Designing a nanobody against a TfoX N-terminal domain-containing protein

The target, a TfoX N-terminal domain-containing protein from Aurantimonadaceae: MDEAFLRDLFRSVPDVTIRRLFGGQGIYSRGHILALVIRGSLYLKGDAESEFLYVGAGLERWSYQRTGMAPVNMPYWRFPEDAFDDPDEAERWIAVADAAARRSARAEDKGDRTASGRKARGRPAGKARRLASSR

The starting nanobody: QVQLVESGGGLVQVGGSLRLSCVVSGSISRILAGGWYRQAPGKRREMVADIYSSGDTYYAGSVKGRFTISRDNAKKTSYLQMNNVKPEDTGVYYCRLLSAYLYWGQGTQVTVSS

Predicted complex (target, then binder):
């Protein structure tokens, strides 16, 4: 995905860097990853506290499966397609991802061995709600 | 319904101190992050300080060491302690709250005078 486009999309968070990863791109803010581009699709980082927003909006969770193994669900959910053209929606979802990235970084800094993305089995889906900004 | 009400803005002399407050009214189920943002005339709104549900904090480089964000969950209140203020700290300060929705306050003016 074009880097100038990604930098503009993520303008609401500070210190954005984009690094090539095997098979795609990682988007970092303040040194911590908050998004992935995989096969041209953008995915946002989540965690146990934020998962209900992604699930409630019906967004697909990124997973991969090696032959003969159970699927591995990664802590990343599809960026909403309608948010690409809606700056307020993009800011909302990026803020959700940024908060999840900051929580994960703190846990690792404190020596917490909870692996990012290794959560309990699926939680009950929260009711879908549109994120809103007040002005 | 949820409302964020800022207070504590006003005129402050260079090198002085000011404490901003943001009171949350209404029912919020999950708070993922809180923060303070500011906007000077003719500039974009910029992050000043964030506080995450973990208690971890982050500051813009221009305010680090001078400003402190904190919260009092029992009072549903966020604070920004502004010390050693500079002319470039002048602007409208907004509190922000991220939960199921992204909420903004109406803003409070801070003016730093020489």
């Amino acid at each position: 995905m074009d880097e100038a486009f990604l930098r503009d999309l993520f303008r609401s968070v500070p210190d954005v860097t984009i690094r090539r990863l095997f098979g795609g791109q990682g988007i970092y803010s303040r040194g911590h990853i908050l998004a992935l581009v995989i096969r041209g699709s953008l995915y946002l980082k989540g965690d146990a506290e934020s998962e209900f927003l992604y699930v409630g909006a019906g967004l697909e969770r990124w997973s991969y499966q090696r032959t003969g193994m159970a699927p591995v669900n990664m802590p990343y959910w599809r960026f909403p397609e309608d948010a690409f053209d809606d700056p307020d929606e993009a800011e909302r979802w990026i803020a959700v991802a940024d908060a999840a990235a900051r929580r994960s970084a703190r846990a690792e800094d404190k020596g917490d061995r909870t692996a990012s993305g290794r959560k309990a089995r699926g939680r009950p889906a929260g009711k879908a709600r549109r994120l809103a900004s007040s002005r | 319904q949820v409302q964020l009400v800022e207070s504590g803005g006003g005129l402050v002399q260079v090198g002085g101190s000011l404490r901003l407050s943001c009171v949350v009214s209404g029912s919020i189920s999950r708070i993922l992050a809180g923060g303070w943002y500011r906007q000077a005339p003719g500039k974009r709104r910029e992050m000043v300080a964030d506080i995450y549900s973990s208690g971890d904090t982050y500051y813009a480089g221009s305010v680090k060491g001078r400003f402190t964000i904190s919260r009092d969950n029992a009072k549903k209140t966020s604070y920004l302690q502004m010390n050693n203020v500079k002319p470039e700290d002048t602007g409208v300060y907004y509190c922000r709250l991220l939960s199921a929705y992204l909420y903004w306050g109406q803003g409070t003016q801070v003016t730093v005078s020489s």

The site lay mostly on target helices, where hydrophobic F52, L53, A95, V96 and A99 were accompanied by basic R92, R102, R103 and R106 and acidic E91 and D98. Target loops supplied R30 and E49. Numbering runs sequentially along each chain rather than by an antibody scheme, and both chains have an R30. All structures and outcomes here were computed by a prediction model, so real binding may differ.

Each design was compared with the best sequence so far, called the parent sequence. The first, D56S, replaced a CDR2 aspartate that lay against target R106 and formed a salt bridge with it. After D56S, the binder was predicted to hold the target far more loosely. No reliable complex emerged, but the loss of the charge pair was a plausible cause. D56 stayed.

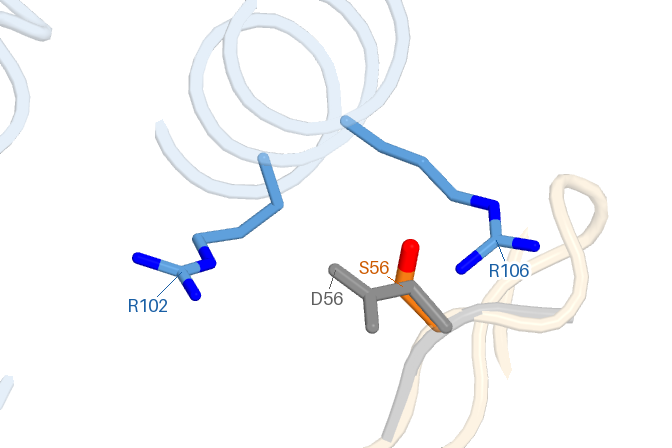
D56S overlaid on the parent's pose near target R102 and R106, with the old side chain gray, the new one orange and target residues blue. Dashes in these pictures mark polar contacts in a single prediction; the text goes by what most predictions agree on, which may be fewer bonds.

R30G removed the binder's CDR1 arginine, which rested on target F52. With R30G installed, the nanobody was expected to be an inferior binder, and the arginine was retained. The variant's placement was uncertain; glycine may have left F52 uncovered or loosened the loop.

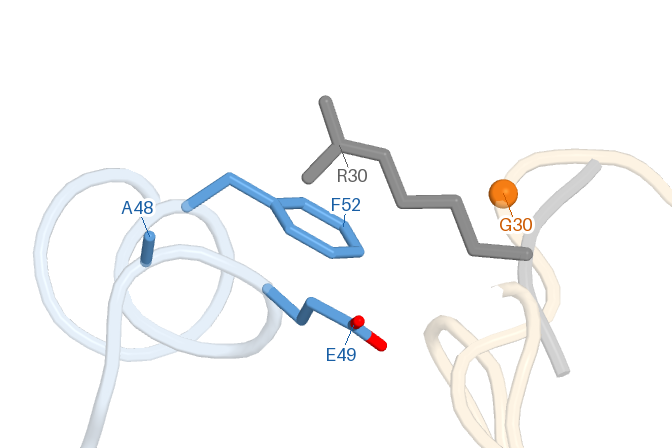
Binder R30G with target A48, E49 and F52.

Y52W/Y58E changed two CDR2 tyrosines: Y52 sat against target A99 and R102, while Y58 grazed target R30 and R102. The model expected binding to hold roughly level, and the parent sequence stood. In a shifted pose, W52 met target R102, R103 and R106, E58 formed salt bridges with target R30 and R102, and binder D50 no longer lay close to target D98. Lost packing on A99 may have offset these gains.

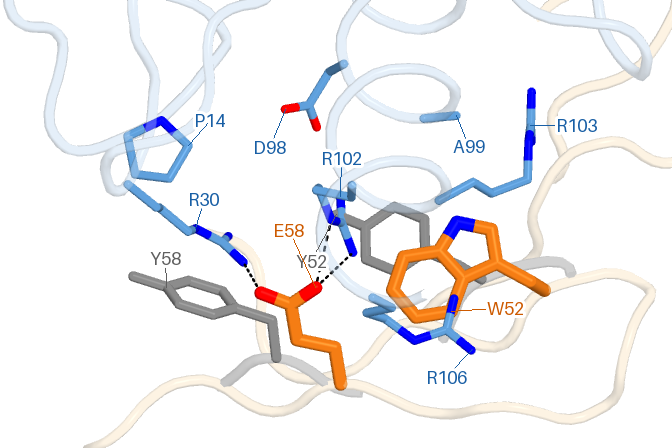
Y52W/Y58E with target R30, D98, A99, R102, R103 and R106.

S54N altered a CDR2 serine that only brushed target R103. Modeling suggested that the binder gained affinity, and N54 was carried forward. The asparagine packed against R103, probably because its longer side chain reached farther.

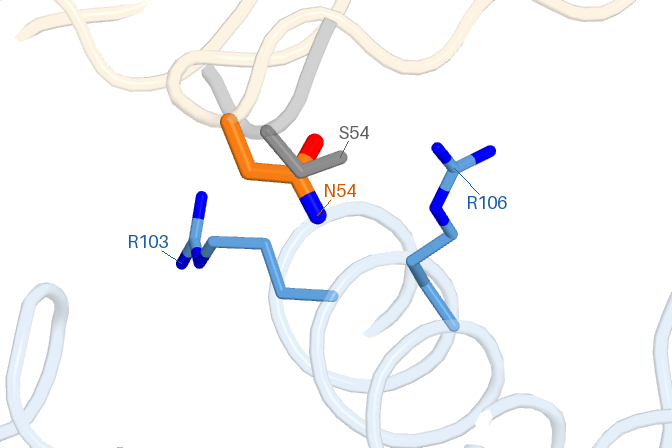
S54N with target R103 and R106.

Y58D replaced the CDR2 tyrosine that now leaned on target R30. Judged against the parent sequence, the variant's predicted hold was firmer, and D58 was adopted. It formed salt bridges with target R30, R102 and R106, and binder T57 gained a backbone hydrogen bond to R106. Placing an acid among these arginines apparently outweighed losing binder Y52's hydrogen bond to target R30 and binder D56's salt bridge to R106.

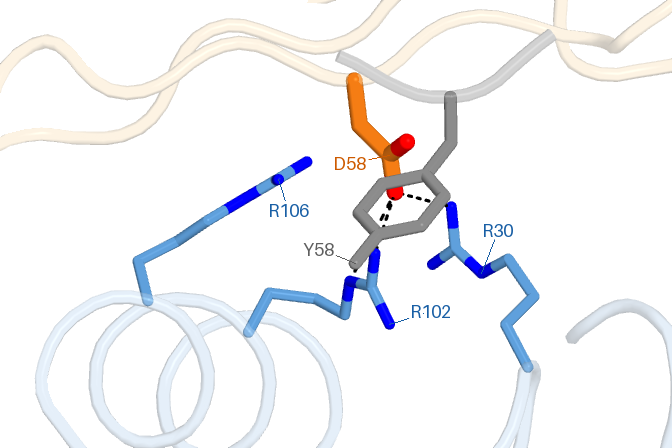
Y58D with target R30, R102 and R106.

L32D/D58V exchanged that aspartate along with CDR1 L32, which touched target E49 and S50 and had a backbone hydrogen bond to R103. After these substitutions, the modeled grip was far looser, and neither was kept. The model could not settle on a pose. Losing the salt bridges and putting an acid beside E49 could each have hurt.

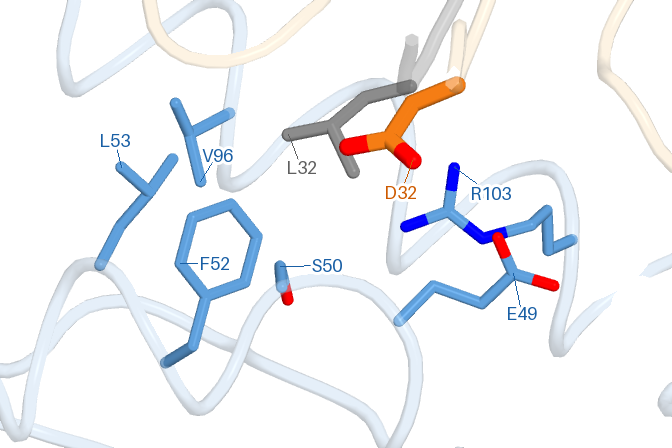
L32D overlaid on the parent's pose near target E49, S50, F52, L53, V96 and R103.

D50Y replaced a CDR2 aspartate lying close to the like charge of target D98. With tyrosine installed, the nanobody was predicted to be a much inferior binder, so D50 remained. No dependable structure resulted. Any relief from repulsion was perhaps outweighed by the ring's bulk or by losing an acid near the target's arginines.

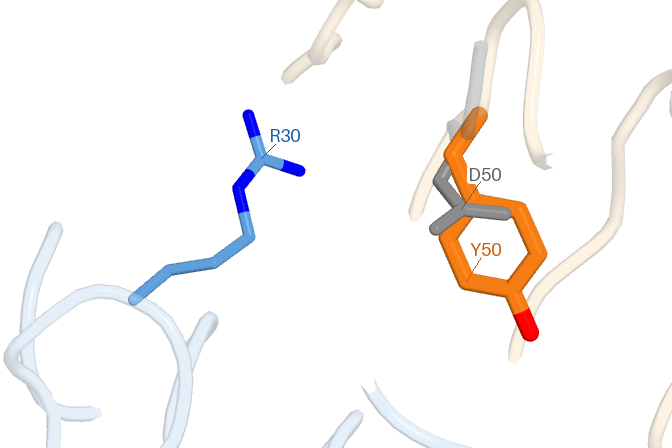
D50Y with target R30.

A100R/Y101G lay in CDR3, where A100 had a backbone hydrogen bond to target R92 and Y101 skimmed the same residue. The model expected binding to rise, and both substitutions entered the parent sequence. R100 kept the hydrogen bond and reached target F52 and L53, G101 made only slight contact, and binder D56 regained its salt bridge. Arginine's long chain plausibly covered hydrophobic surface beyond alanine's reach, though neither substitution was tested alone.

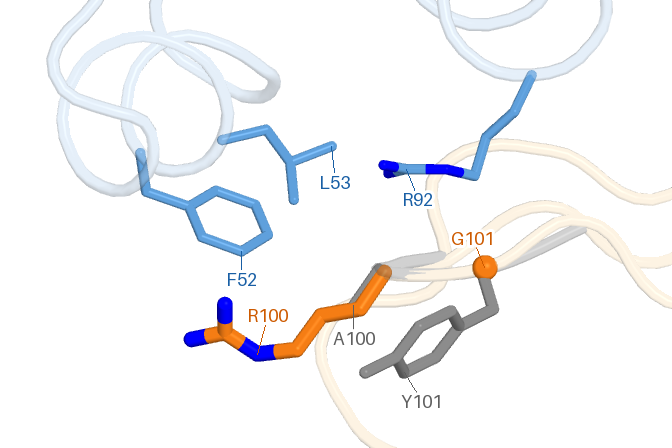
A100R/Y101G with target F52, L53 and R92.

D56S/S99A changed the aspartate paired with target R106 and a CDR3 serine that scarcely met target L53. Modeling suggested a gain in affinity, and both were kept. S56 still lay against R106, A99 remained marginal, and binder R100 lost contact with F52. These contacts did not explain the gain. D56S alone had fared very badly in the starting sequence; perhaps D58 had since made a second acid near R106 dispensable.

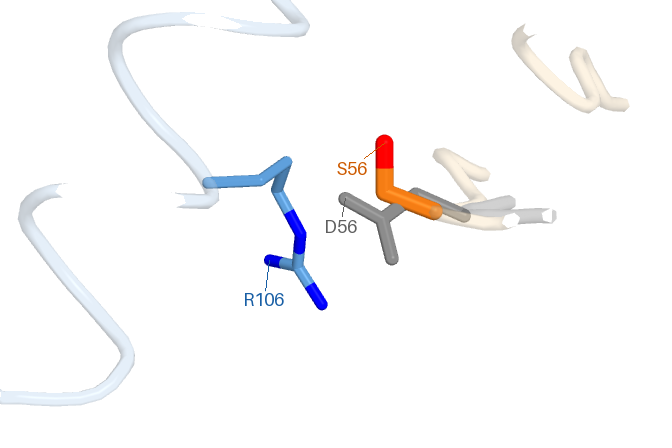
D56S with target R106.

L32I swapped the CDR1 leucine beside target E49 and S50 for its isomer. Against the parent sequence, the computed hold was looser, and leucine stayed. I32 kept the backbone hydrogen bond to target R103 but contacted F52 and V96 instead, while binder S53 lost its hydrogen bond to R103. Branching nearer the backbone may have disturbed the local fit.

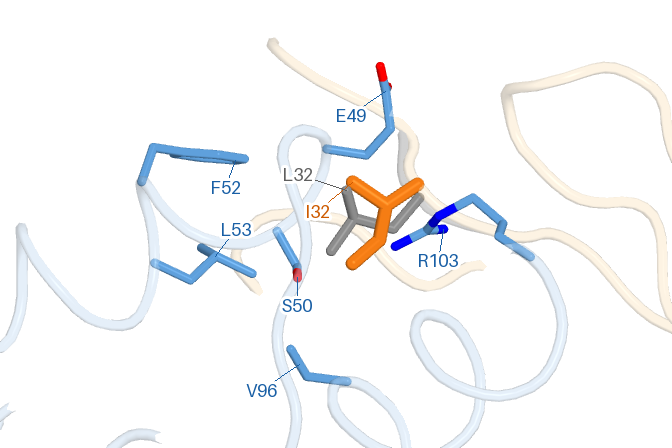
L32I with target E49, S50, F52, L53, V96 and R103.

S53W/L102Y replaced a CDR2 serine hydrogen-bonded to target E49 and R103 and a CDR3 leucine resting on target E91 and R92. Afterward, the binder was predicted to hold on far more loosely, and the pair was dropped. Its position was unresolved, but either aromatic ring might have been too large for its site.

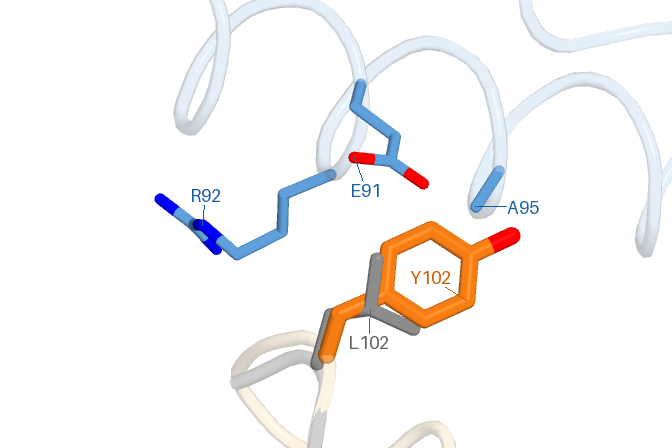
L102Y overlaid on the parent's pose near target E91, R92 and A95.

L32Y/Y52D altered the leucine next to target E49 and S50 and the CDR2 tyrosine covering target A99, R102 and R103. With both installed, the nanobody was expected to be a far inferior binder, leaving the parent sequence unchanged. No trustworthy pose was found. Crowding at position 32 or a charge against nonpolar A99 could have been responsible.

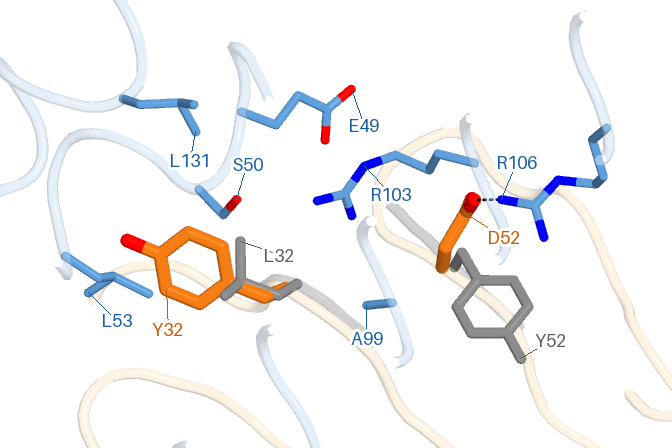
L32Y/Y52D with target E49, S50, L53, A99, R103 and R106.

R30N/L32A shortened two binder CDR1 side chains, R30 on target F52 and L32 on target E49 and S50. The model expected binding to fall steeply, and neither was adopted. The bound arrangement was unclear, though the smaller residues presumably gave up packing.

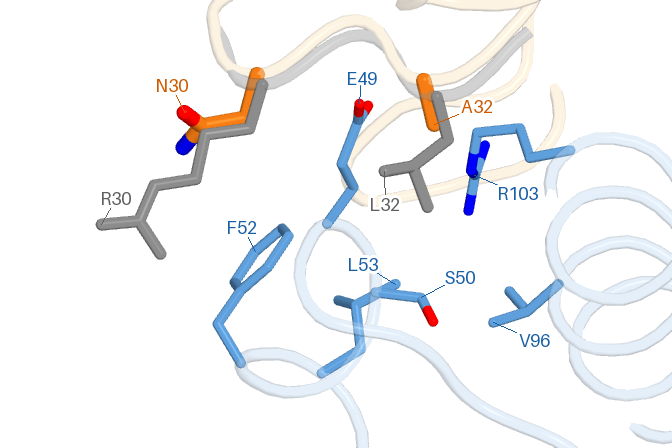
Binder R30N/L32A overlaid on the parent's pose near target E49, S50, F52, L53, V96 and R103.

L32S changed only the leucine, with its contacts to target E49, S50 and R103. Modeling suggested a large loss of affinity, so L32 was retained. Serine hydrogen-bonded to E49, but the leucine's packing and backbone hydrogen bond disappeared, as did the bond from binder S53 to R103. A small polar group seemed a poor replacement for leucine's shape.

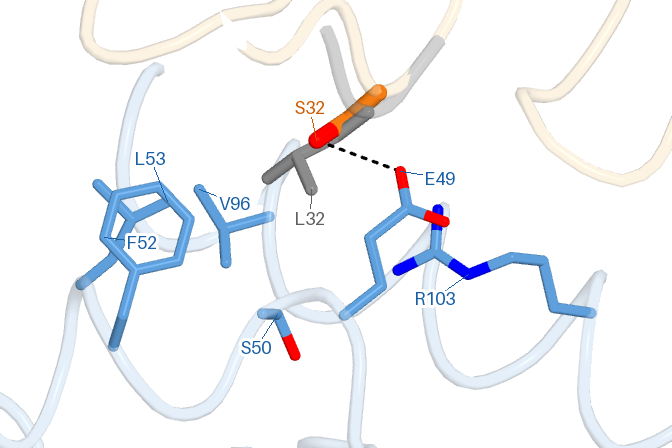
L32S with target E49, S50, F52, L53, V96 and R103.

Y52L/S53Q/Y59H reworked CDR2, where Y52 covered target A99, R102 and R103, S53 hydrogen-bonded to target E49 and R103, and Y59 had a backbone hydrogen bond to target R30. Judged against the parent sequence, the predicted hold was firmer, and all three were kept. L52 preserved the tyrosine's contacts, Q53 lay against E49, and H59 had no consistent partner. Binder D50 and R96 gained salt bridges to target R30 and E91, respectively, and binder R100 returned to F52. Meanwhile, binder L32 left target S50, N54 no longer packed against R103, and D58 lost its bridge to R102. The interface may have settled more favorably overall, but no single substitution could be credited.

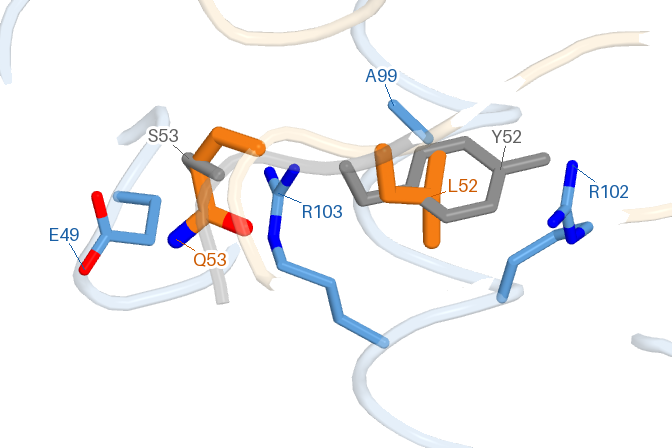
Y52L/S53Q with target E49, A99, R102 and R103.

That design was the best overall, with a confidently modeled interface and far better predicted binding than the start. It carried Y52L/S53Q/S54N/D56S/Y58D/Y59H/S99A/A100R/Y101G: QVQLVESGGGLVQVGGSLRLSCVVSGSISRILAGGWYRQAPGKRREMVADILQNGSTDHAGSVKGRFTISRDNAKKTSYLQMNNVKPEDTGVYYCRLLARGLYWGQGTQVTVSS

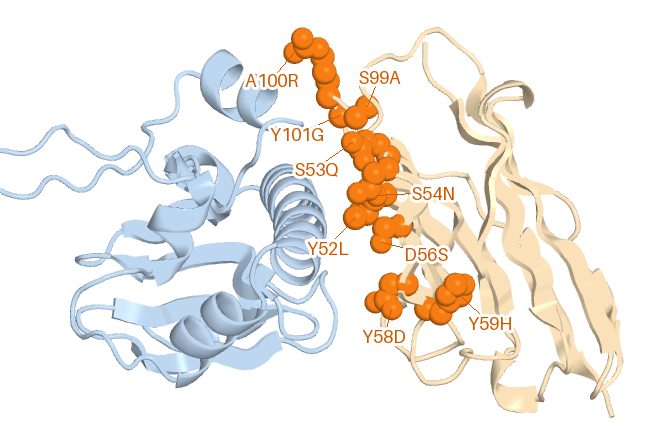
The final complex, with the target pale blue, the binder pale orange and side chains differing from the start as orange spheres.

Taken together, the predictions favored an acidic CDR2 facing the target's arginines, with binder D50 and D58 pairing with target R30, and D50 also with R102. The acid at binder position 56 proved replaceable only in a later background that included D58. They also favored well-fitted packing: binder L32 on target E49, binder R30 on F52, and a hydrophobic side chain at position 52 over A99, R102 and R103. Asparagine was preferred to serine at position 54. In CDR3, the favored design set L98 on target A95 and V96, R100 on F52 and L53, and L102 on E91 and R92, with R96 pairing with E91.

The predictions argued against glycine at binder position 30, tyrosine at 50, and the aromatic pair at 53 and 102. Most consistently, they disfavored replacing L32: isoleucine was worse, serine was far worse, and every combination that removed this leucine fared badly.